# Walking a minibinder along the edge of an archaeal metallopeptidase domain

The target was a metallopeptidase domain-containing protein from a Candidatus Bathyarchaeota archaeon, possibly one domain of a longer chain. Its binding site was built mainly from strands and neighbouring loops, and the binder was an 84-residue miniprotein. All structures and binding effects described here were inferred by computation, not measured.

Target sequence: MNKINELDYPAELEKCEDFSDVFELVKKAVKDVLGKWRVGLMLVLADLPLSIGAYHSLGSNSIVMNRKILEAVKNSTKSKRKLNLWIFLVLLHEYLHSLGYIDEFEVKTLSIKIISEKFGKEHPLTQLALKGLTSIFSENILNKALNIKTEQPKLIKSFEKINQPYIQ

Starting binder sequence: GYKINLSMDSDGQFAVDAIPGPEDDITAKEFYEKNRDEIVSFLREYYRFIREKGLVTPLAIAMMEVFLLAAGLTEEEFEEFLKQ

Modelled complex:
């Protein structure tokens, strides 16, 4: 038996190229810390009130992410690293809801616990979870999101990986 | 084990999921392959329901396609599914 299966979460998150890669890492972190996982989730990008970053409705297969906030985040950084931090935090929050953690304070507390354990207390993702978008973005993301044009909802195909090929 | 959950509501939402126990290391691929017939049968009932209630949307069709292709249908079989 070789070394214990300790994943280098900061390095793995930097390697992620799409939502599906980030989601797989979220699921691994939750399974490792809480012993819970599920199948059957989809990602939908939709225009939501700017007070809502994402949501998951009970009894549905969907995590719905705020497309305008996502686009504003993309436009505020050329760094895939910073984008992946935000996507991870949002997906983790909604994934926990999908596992039955309904209380917002509980989900925030669990998210900080999981992120701190896997990334460390000083990592930018941990700071994002504690302090919000201003900890890693110098621009007012919500103000930028106000200027993004309305579009129809979009299903992100290939979100849940059923095959885990080397190249996505 | 695990038990597949297949449910729909009056608003035209559906769920296809499982929450395995800590010692159950089933992959998403194993889930869809093992439960193909149940998923196909459920989504046929779901599709009939949303047609009868006037709840068909492009998003609902796209979501059905994701699960049917994951369960092993080809694109051609999905198109035939929609005709039935």
């Amino acid at each position: 038996m070789n070394k214990i299966n300790e994943l280098d979460y900061p390095a793995e998150l930097e390697k992620c190229e799409d939502f599906s890669d980030v989601f797989e890492l979220v699921k691994k972190a939750v399974k490792d810390v809480l012993g819970k996982w599920r199948v059957g989730l989809m990602l939908v990008l939709a225009d939501l009130p700017l007070s809502i970053g994402a949501y998951h409705s009970l009894g549905s297969n969907s995590i719905v992410m705020n497309r305008k906030i996502l686009e504003a985040v993309k436009n505020s950084t050329k760094s895939k690293r910073k984008l992946n931090l935000w996507i991870f935090l949002v997906l983790l929050h909604e994934y926990l809801h999908s596992l039955g953690y309904i209380d917002e304070f509980e989900v925030k507390t669990l998210s900080i616990k999981i992120i701190s354990e896997k990334f460390g207390k000083e990592h930018p993702l941990t700071q994002l979870a504690l302090k919000g978008l201003t900890s890693i973005f110098s621009e007012n993301i919500l103000n930028k999101a106000l200027n993004i044009k309305t579009e129809q909802p979009k299903l992100i195909k290939s979100f849940e990986k059923i095959n885990q090929p080397y190249i996505q | 084990g695990y038990k597949i959950n297949l449910s729909m509501d009056s608003d035209g939402q559906f769920a296809v999921d499982a929450i395995p126990g800590p010692e159950d290391d089933i992959t998403a691929k194993e889930f869809y392959e093992k439960n193909r017939d149940e998923i196909v049968s459920f989504l046929r009932e779901y599709y009939r329901f949303i047609r009868e209630k006037g709840l068909v949307t492009p998003l609902a069709i796209a979501m059905m396609e994701v699960f049917l292709l994951a369960a092993g249908l080809t694109e051609e079989e999905f198109e035939e599914f929609l005709k039935q």

At the start, the binder's second strand made backbone hydrogen bonds to the target's Val39 and Asn61, and its Asp17 formed a salt bridge with target Arg38. The first helix lay against the target's Val39, Glu160 and Ile162, while the second covered target Met42 and Leu155. Each design added mutations to the best design so far and was compared with it. Mutations were carried forward only when the design ranked better.

## The helices and the strand beside Asn61

The first design combined F14K and A62W. Binder Phe14 had only grazed the target's Asn61, and Ala62 had sat at the fringe of target Leu155. The design ranked far worse than the start. It could not be placed reliably on the target, so there were no new contacts to explain the loss.

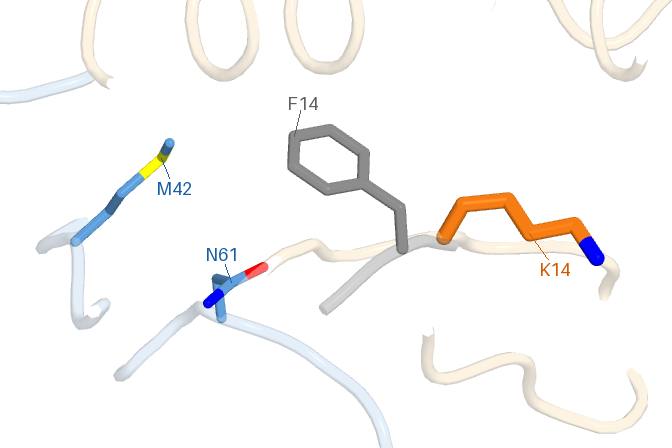
F14K overlaid on the earlier pose, with the old side chain in gray, the new one in orange, and target Met42 and Asn61 in blue. Throughout, dashed lines are the polar contacts of just the one model drawn; the text goes by what most predictions agree on, which may be fewer bonds.

Next came D25R, A28S and K29R. The binder's Asp25 had brushed target Lys31, while Ala28 and Lys29 had rested against target Ile162. The modelled interaction got weaker, and no dependable binding geometry emerged. A polar serine may have suited the hydrophobic isoleucine poorly, although either arginine could also have been responsible.

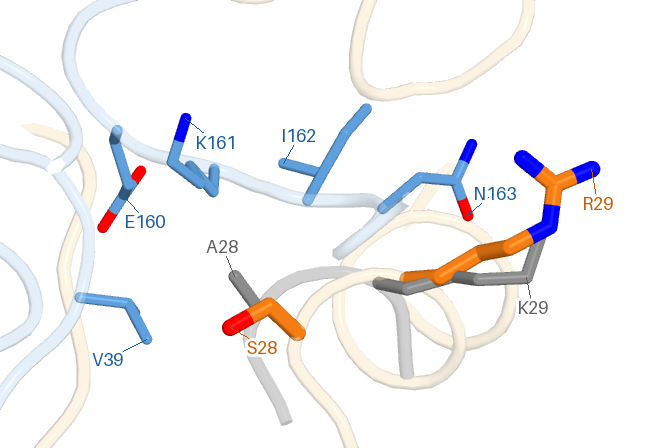
A28S and K29R overlaid on the earlier pose, near target Val39, Glu160 and Ile162.

Q13L and A62L replaced a glutamine with no lasting target contact and the alanine near target Leu155. This pair ranked worse and left the binder's position uncertain. Adding hydrophobic surface at these peripheral positions was evidently not enough to improve the fit.

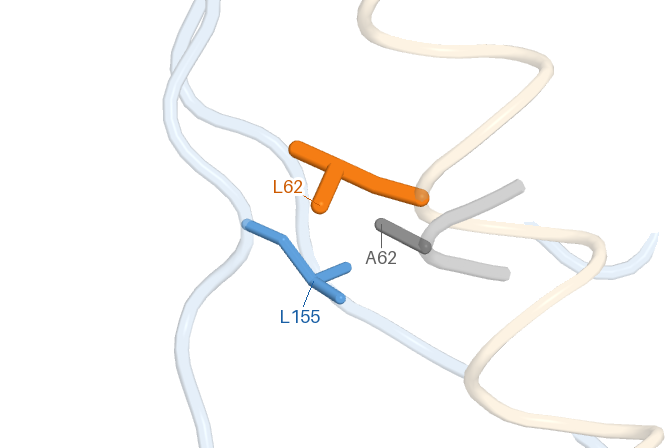
A62L beside the target's Leu155.

A62Y, F67Y and A70G all fell in the second helix. Ala62 had bordered target Leu155, Phe67 had covered target Gly40, Met42 and Asn61, and Ala70 had met target Ile162. The modelled interaction became far weaker, with no trustworthy arrangement of the complex. Glycine tends to destabilize helices and a buried hydroxyl needs a partner, so there was more than one plausible cause.

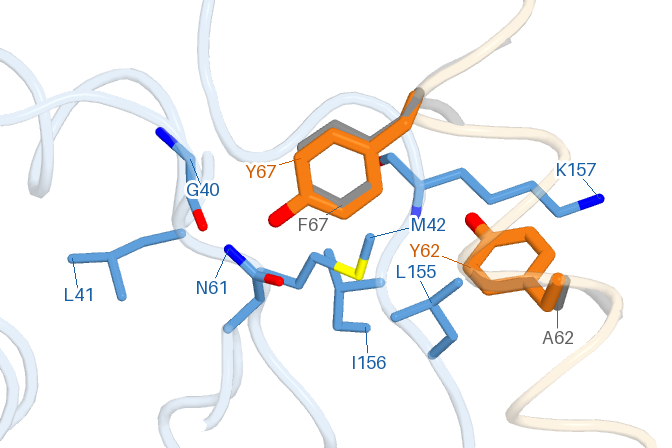
F67Y and A62Y overlaid on the earlier pose, near target Gly40, Met42, Asn61 and Leu155.

F14Y and A70Y introduced two tyrosines, one where Phe14 had skimmed target Asn61 and one where Ala70 had contacted target Ile162. The result ranked far worse, and its placement was unresolved. Position 70 may have had too little room for a ring, but that mutation was not tested alone.

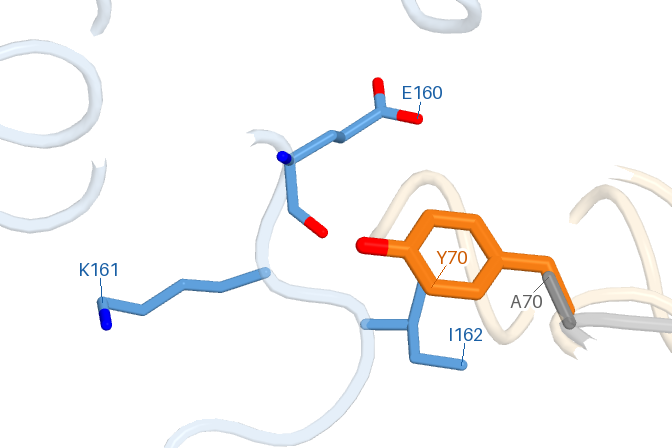
A70Y overlaid on the earlier pose, beside target Glu160, Lys161 and Ile162.

K29N and Y32W altered two binder residues that leaned on target Ile162. Tyr32 had also lain against target Glu160 and hydrogen-bonded to it. The modelled interaction weakened, and the binder found no clear position. Tryptophan cannot put a hydrogen-bond donor where tyrosine holds its hydroxyl, which may have contributed.

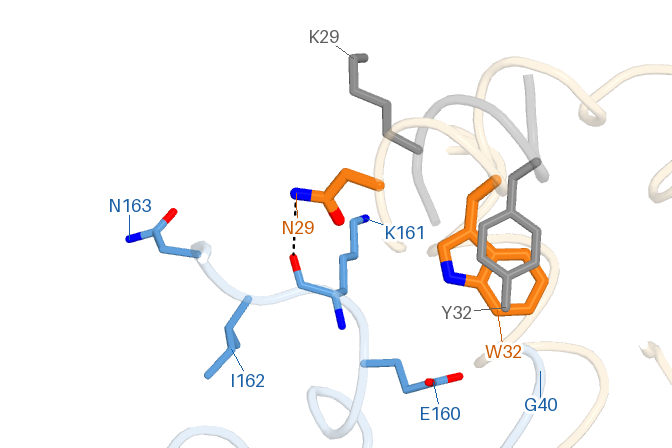
Y32W and K29N near the target's Gly40, Glu160 and Ile162.

A15S and V16Q changed two strand residues whose backbones had hydrogen-bonded to target Asn61. The design ranked worse and gave no reliable complex. Side chains can matter even where the backbone makes the contact: valine favors an extended conformation, so glutamine may have loosened the strand.

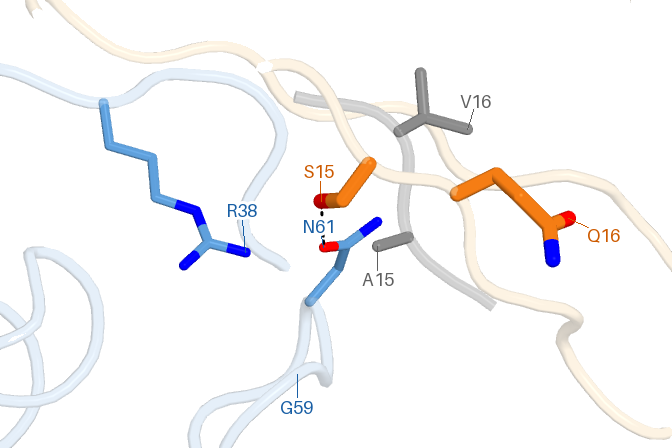
A15S and V16Q near the target's Arg38, Gly59 and Asn61.

K29F, L59F and F67V redistributed the aromatic rings on the helices. Lys29 had contacted target Ile162, Leu59 had scarcely reached target Leu155, and Phe67 had covered target Gly40, Met42 and Asn61. The modelled interaction got stronger, and this became the best design so far.

Binder Phe59 now nestled against the target's Val44, Pro153 and Leu155. Phe29 kept the contact with target Ile162, while Val67 only brushed target Met42. Elsewhere, binder Ile19 gained packing against target Arg38, and binder Ala28 lost its contact with Ile162. Filling the hydrophobic patch around position 59 seemed the likeliest benefit, though the three mutations were never separated.

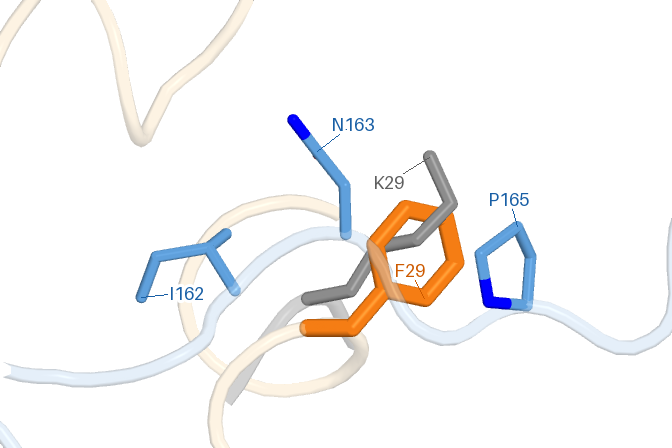
K29F beside the target's Ile162, Asn163 and Pro165.

## The strand edge at Trp37 and Val39

On this new background, A18R and F29A were tried together. Ala18 had paired backbone to backbone with target Val39, and Phe29 had rested on target Ile162. The design ranked far worse, without a credible binding geometry. Arginine may have crowded the paired strands, and alanine at 29 may have given up useful packing.

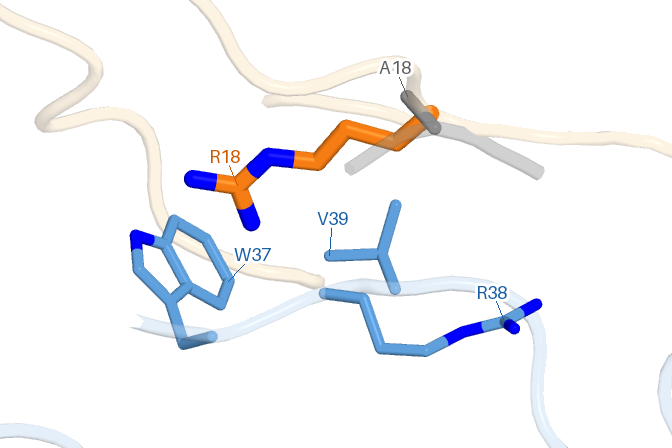
A18R overlaid on the earlier pose, beside target Trp37, Arg38 and Val39.

A15N, P22G and I26M followed. In the best design so far, Ala15 lay loosely by target Gly59 and Asn61, Pro22 grazed target Gly35, and Ile26 pressed against target Trp37. The modelled interaction was much weaker, and the binder could not be located with confidence. One possibility was that glycine and methionine made the loop too flexible.

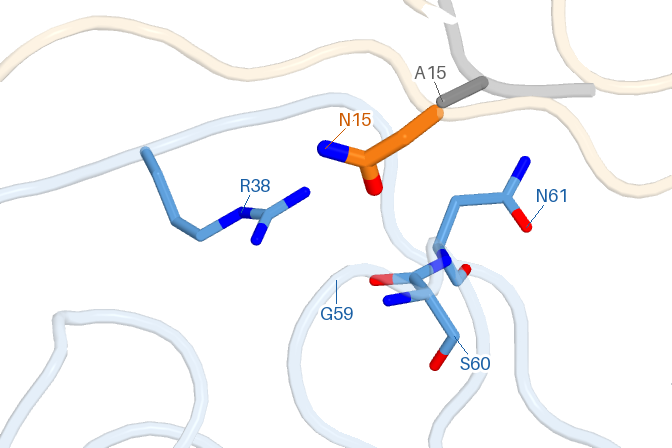
A15N near the target's Arg38, Gly59, Ser60 and Asn61.

P20F replaced a proline lying against target Trp37 and Arg38, while F29K restored the original lysine where phenylalanine had met target Ile162. This design ranked far better, and both mutations were carried forward.

Binder Phe20 formed a backbone hydrogen bond with target Trp37 and made close contact with Trp37, Arg38 and Val39. In the adjoining binder loop, Pro22 settled against target Gly35 and Asp24 against Trp37, whereas Lys29 only skimmed target Ile162 and Gln164. Proline has no backbone NH to donate, so replacing it probably extended the strand pairing as well as adding a ring. Any contribution from F29K could not be separated out.

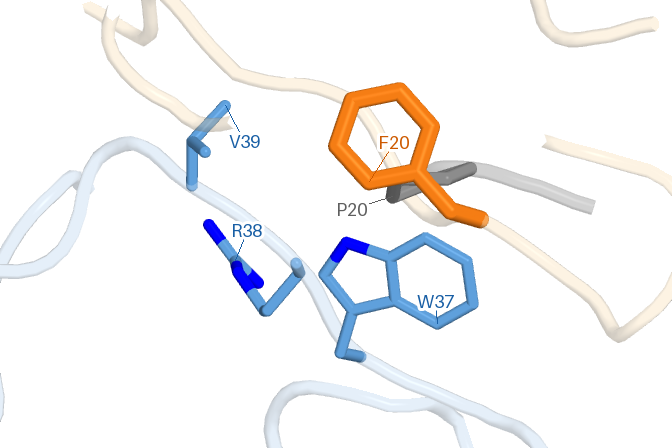
P20F beside the target's Trp37, Arg38 and Val39.

A18S and F20Y each added a hydroxyl, at the residues paired with target Val39 and Trp37 respectively. The modelled interaction got far weaker. Both backbone hydrogen bonds survived, but Tyr20 lacked the packing against target Arg38, and binder Pro22 lost its hold on target Gly35. This snug stretch seemed to prefer nonpolar side chains, perhaps because the hydroxyls shed water without finding new partners.

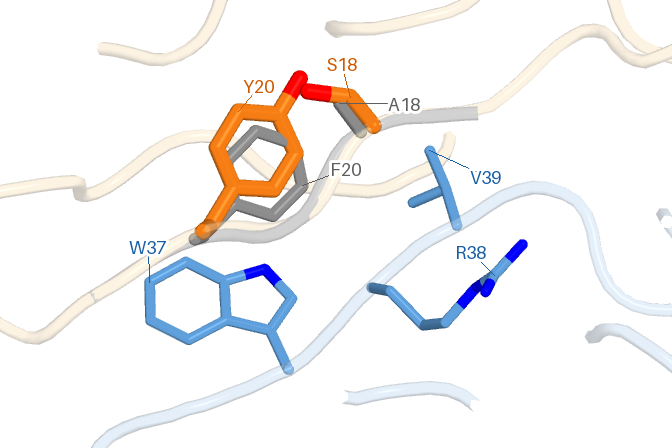
F20Y and A18S beside the target's Trp37, Arg38 and Val39.

In the first helix, E30N changed a residue with no persistent target contact, and F31R replaced a ring resting on target Val39. The ranking was far worse, and no well-defined complex formed in the model. Putting a charge against valine was a plausible cause, as was disturbing the binder's own core.

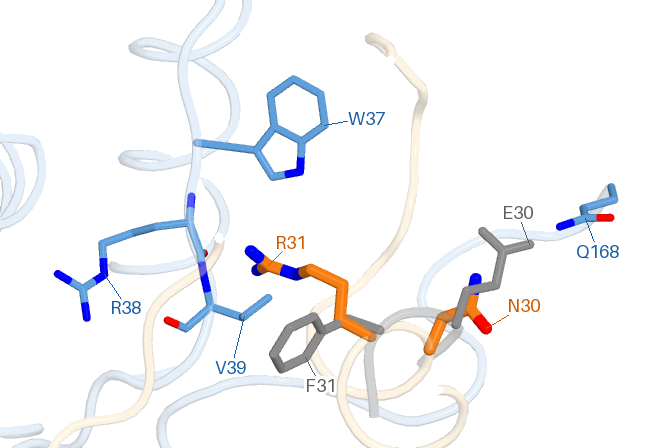
F31R and E30N overlaid on the earlier pose, near target Trp37, Val39 and Gln168.

## Around Arg38 and Glu160

D17N, P22M and A62Y were spread across the interface. Asp17 had held the salt bridge to target Arg38, Pro22 had contacted target Gly35, and Ala62 had just reached target Leu155. The design ranked worse.

It nevertheless made several new contacts. Asn17 hydrogen-bonded to target Asn61 and the Gly59 backbone, Met22 paired with the backbone of target Gly35, and Tyr62 lay against target Leu155 and Lys157. Losing the salt bridge may have outweighed these gains, a reminder that added contacts need not mean stronger predicted binding.

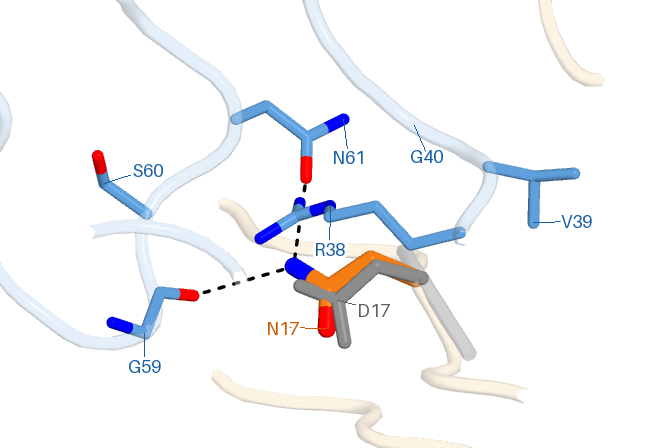
D17N among the target's Arg38, Gly40, Gly59 and Asn61.

G21D altered a loop glycine in light contact with target Gly35 and Trp37, and Y32F removed the hydroxyl bonded to target Glu160. The modelled interaction weakened greatly. Phe32 still met target Ile162 but lost the hydrogen bond, and Asp21 gained no firm contact. The missing bond was a likely cost, although the loop may also have needed glycine's flexibility.

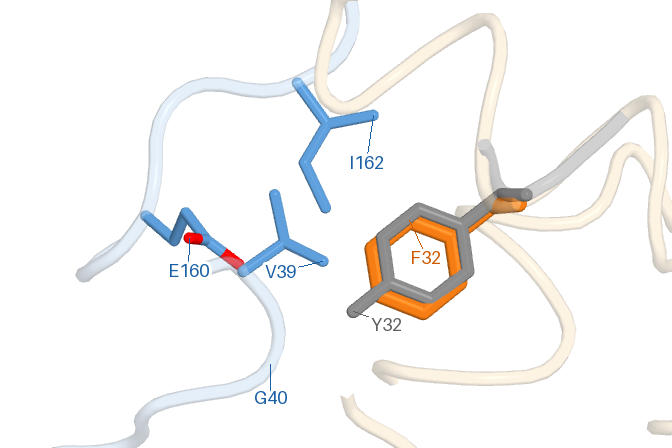
Y32F near the target's Val39, Gly40, Glu160 and Ile162.

I19T and Y32L came next. Ile19 had lain against target Arg38 and Leu99, and Tyr32 had engaged target Glu160 and Ile162. This design also ranked far worse. The smaller Thr19 made only glancing contacts, while Leu32 kept the packing without the hydrogen bond. Every replacement of Tyr32 had now accompanied a decline, suggesting that its hydroxyl mattered, though each came with another mutation.

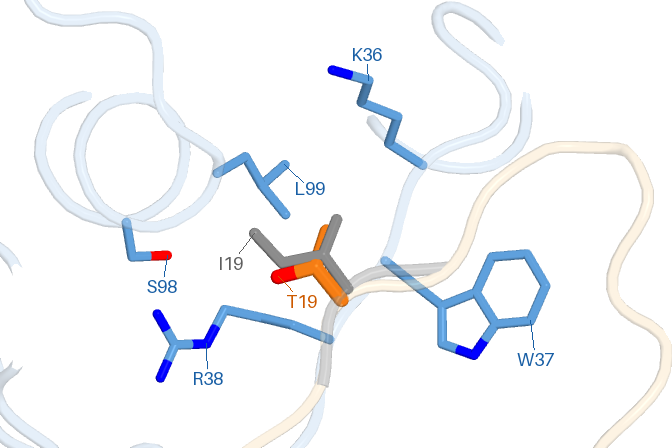
I19T near the target's Trp37, Arg38 and Leu99.

## The two ends of the binder's second strand

Q13K and A15S changed Gln13, which had no stable target partner, and Ala15, which lightly touched target Gly59 and Asn61. The modelled interaction got stronger, making this the best design so far.

Lys13 still had no steady partner, and Ser15 only brushed target Gly59, Ser60 and Asn61. The backbone hydrogen bond to Asn61 shifted from binder Val16 to Phe14, and binder Lys29 settled against target Ile162. These contacts did not clearly explain the gain. A15S had earlier ranked worse alongside V16Q, so the accompanying mutation or the background probably mattered.

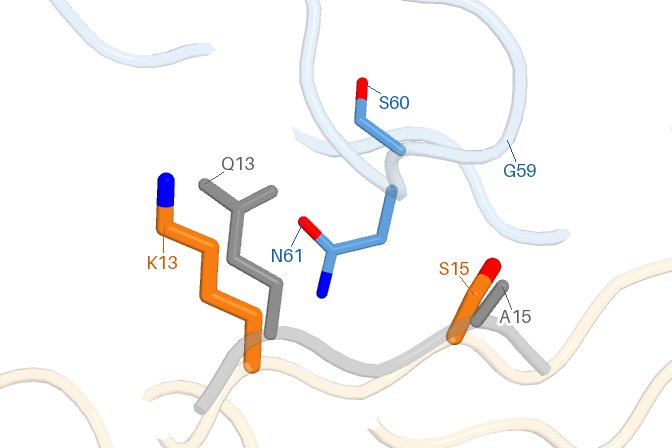
A15S and Q13K near the target's Gly59, Ser60 and Asn61.

F20L and F31I exchanged two rings for aliphatic side chains. Phe20 had spanned target Trp37, Arg38 and Val39, and Phe31 had also contacted Val39. The design ranked worse. Leu20 kept its backbone hydrogen bond but no longer packed against Val39, Ile31 contacted both Trp37 and Val39, and binder Asp24 lost its packing against Trp37. The broader rings probably covered this surface more fully.

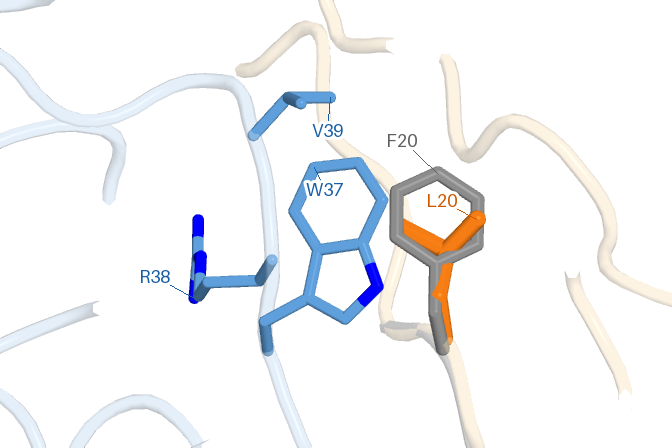
F20L beside the target's Trp37, Arg38 and Val39.

## The whole interface

The best design overall carried Q13K, A15S, P20F, L59F and F67V, with position 29 back at lysine. It ranked far better than the start, and its interface was predicted with confidence.

Final binder sequence: GYKINLSMDSDGKFSVDAIFGPEDDITAKEFYEKNRDEIVSFLREYYRFIREKGLVTPFAIAMMEVVLLAAGLTEEEFEEFLKQ

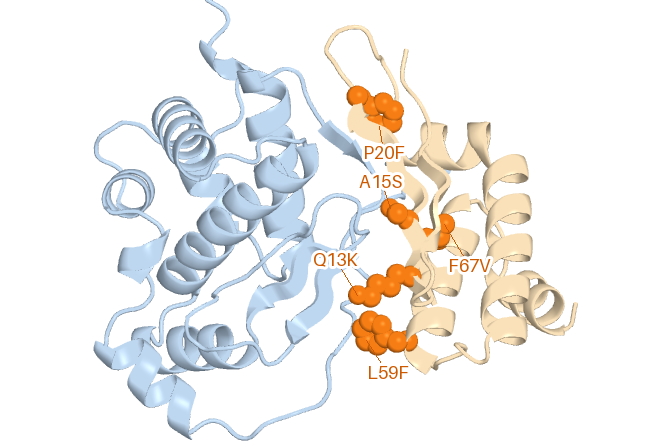
The final complex, with the target in pale blue, the binder in pale orange, and side chains that differ from the start as orange spheres.

The predictions favored a binder strand paired with the target's Trp37 and Val39. That strand did best with a small alanine at 18, a hydrophobic isoleucine at 19 reaching target Leu99, and a phenylalanine at 20 offering both a backbone NH and a ring. The favored polar anchors were binder Asp17 against target Arg38 and binder Tyr32 against target Glu160.

On the helices, the predictions favored nonpolar cover: Phe31 on target Val39, Phe59 on the target patch of Val44, Pro153 and Leu155, Met63 and Val66 on target Met42, and Ala70 beside target Ile162. They disfavored designs with proline at 20, more polar side chains at 18, 19, 20 or 31, larger ones at 62 or 70, or the loss of either polar anchor. Because mutations always came in groups, each of these preferences remained an inference.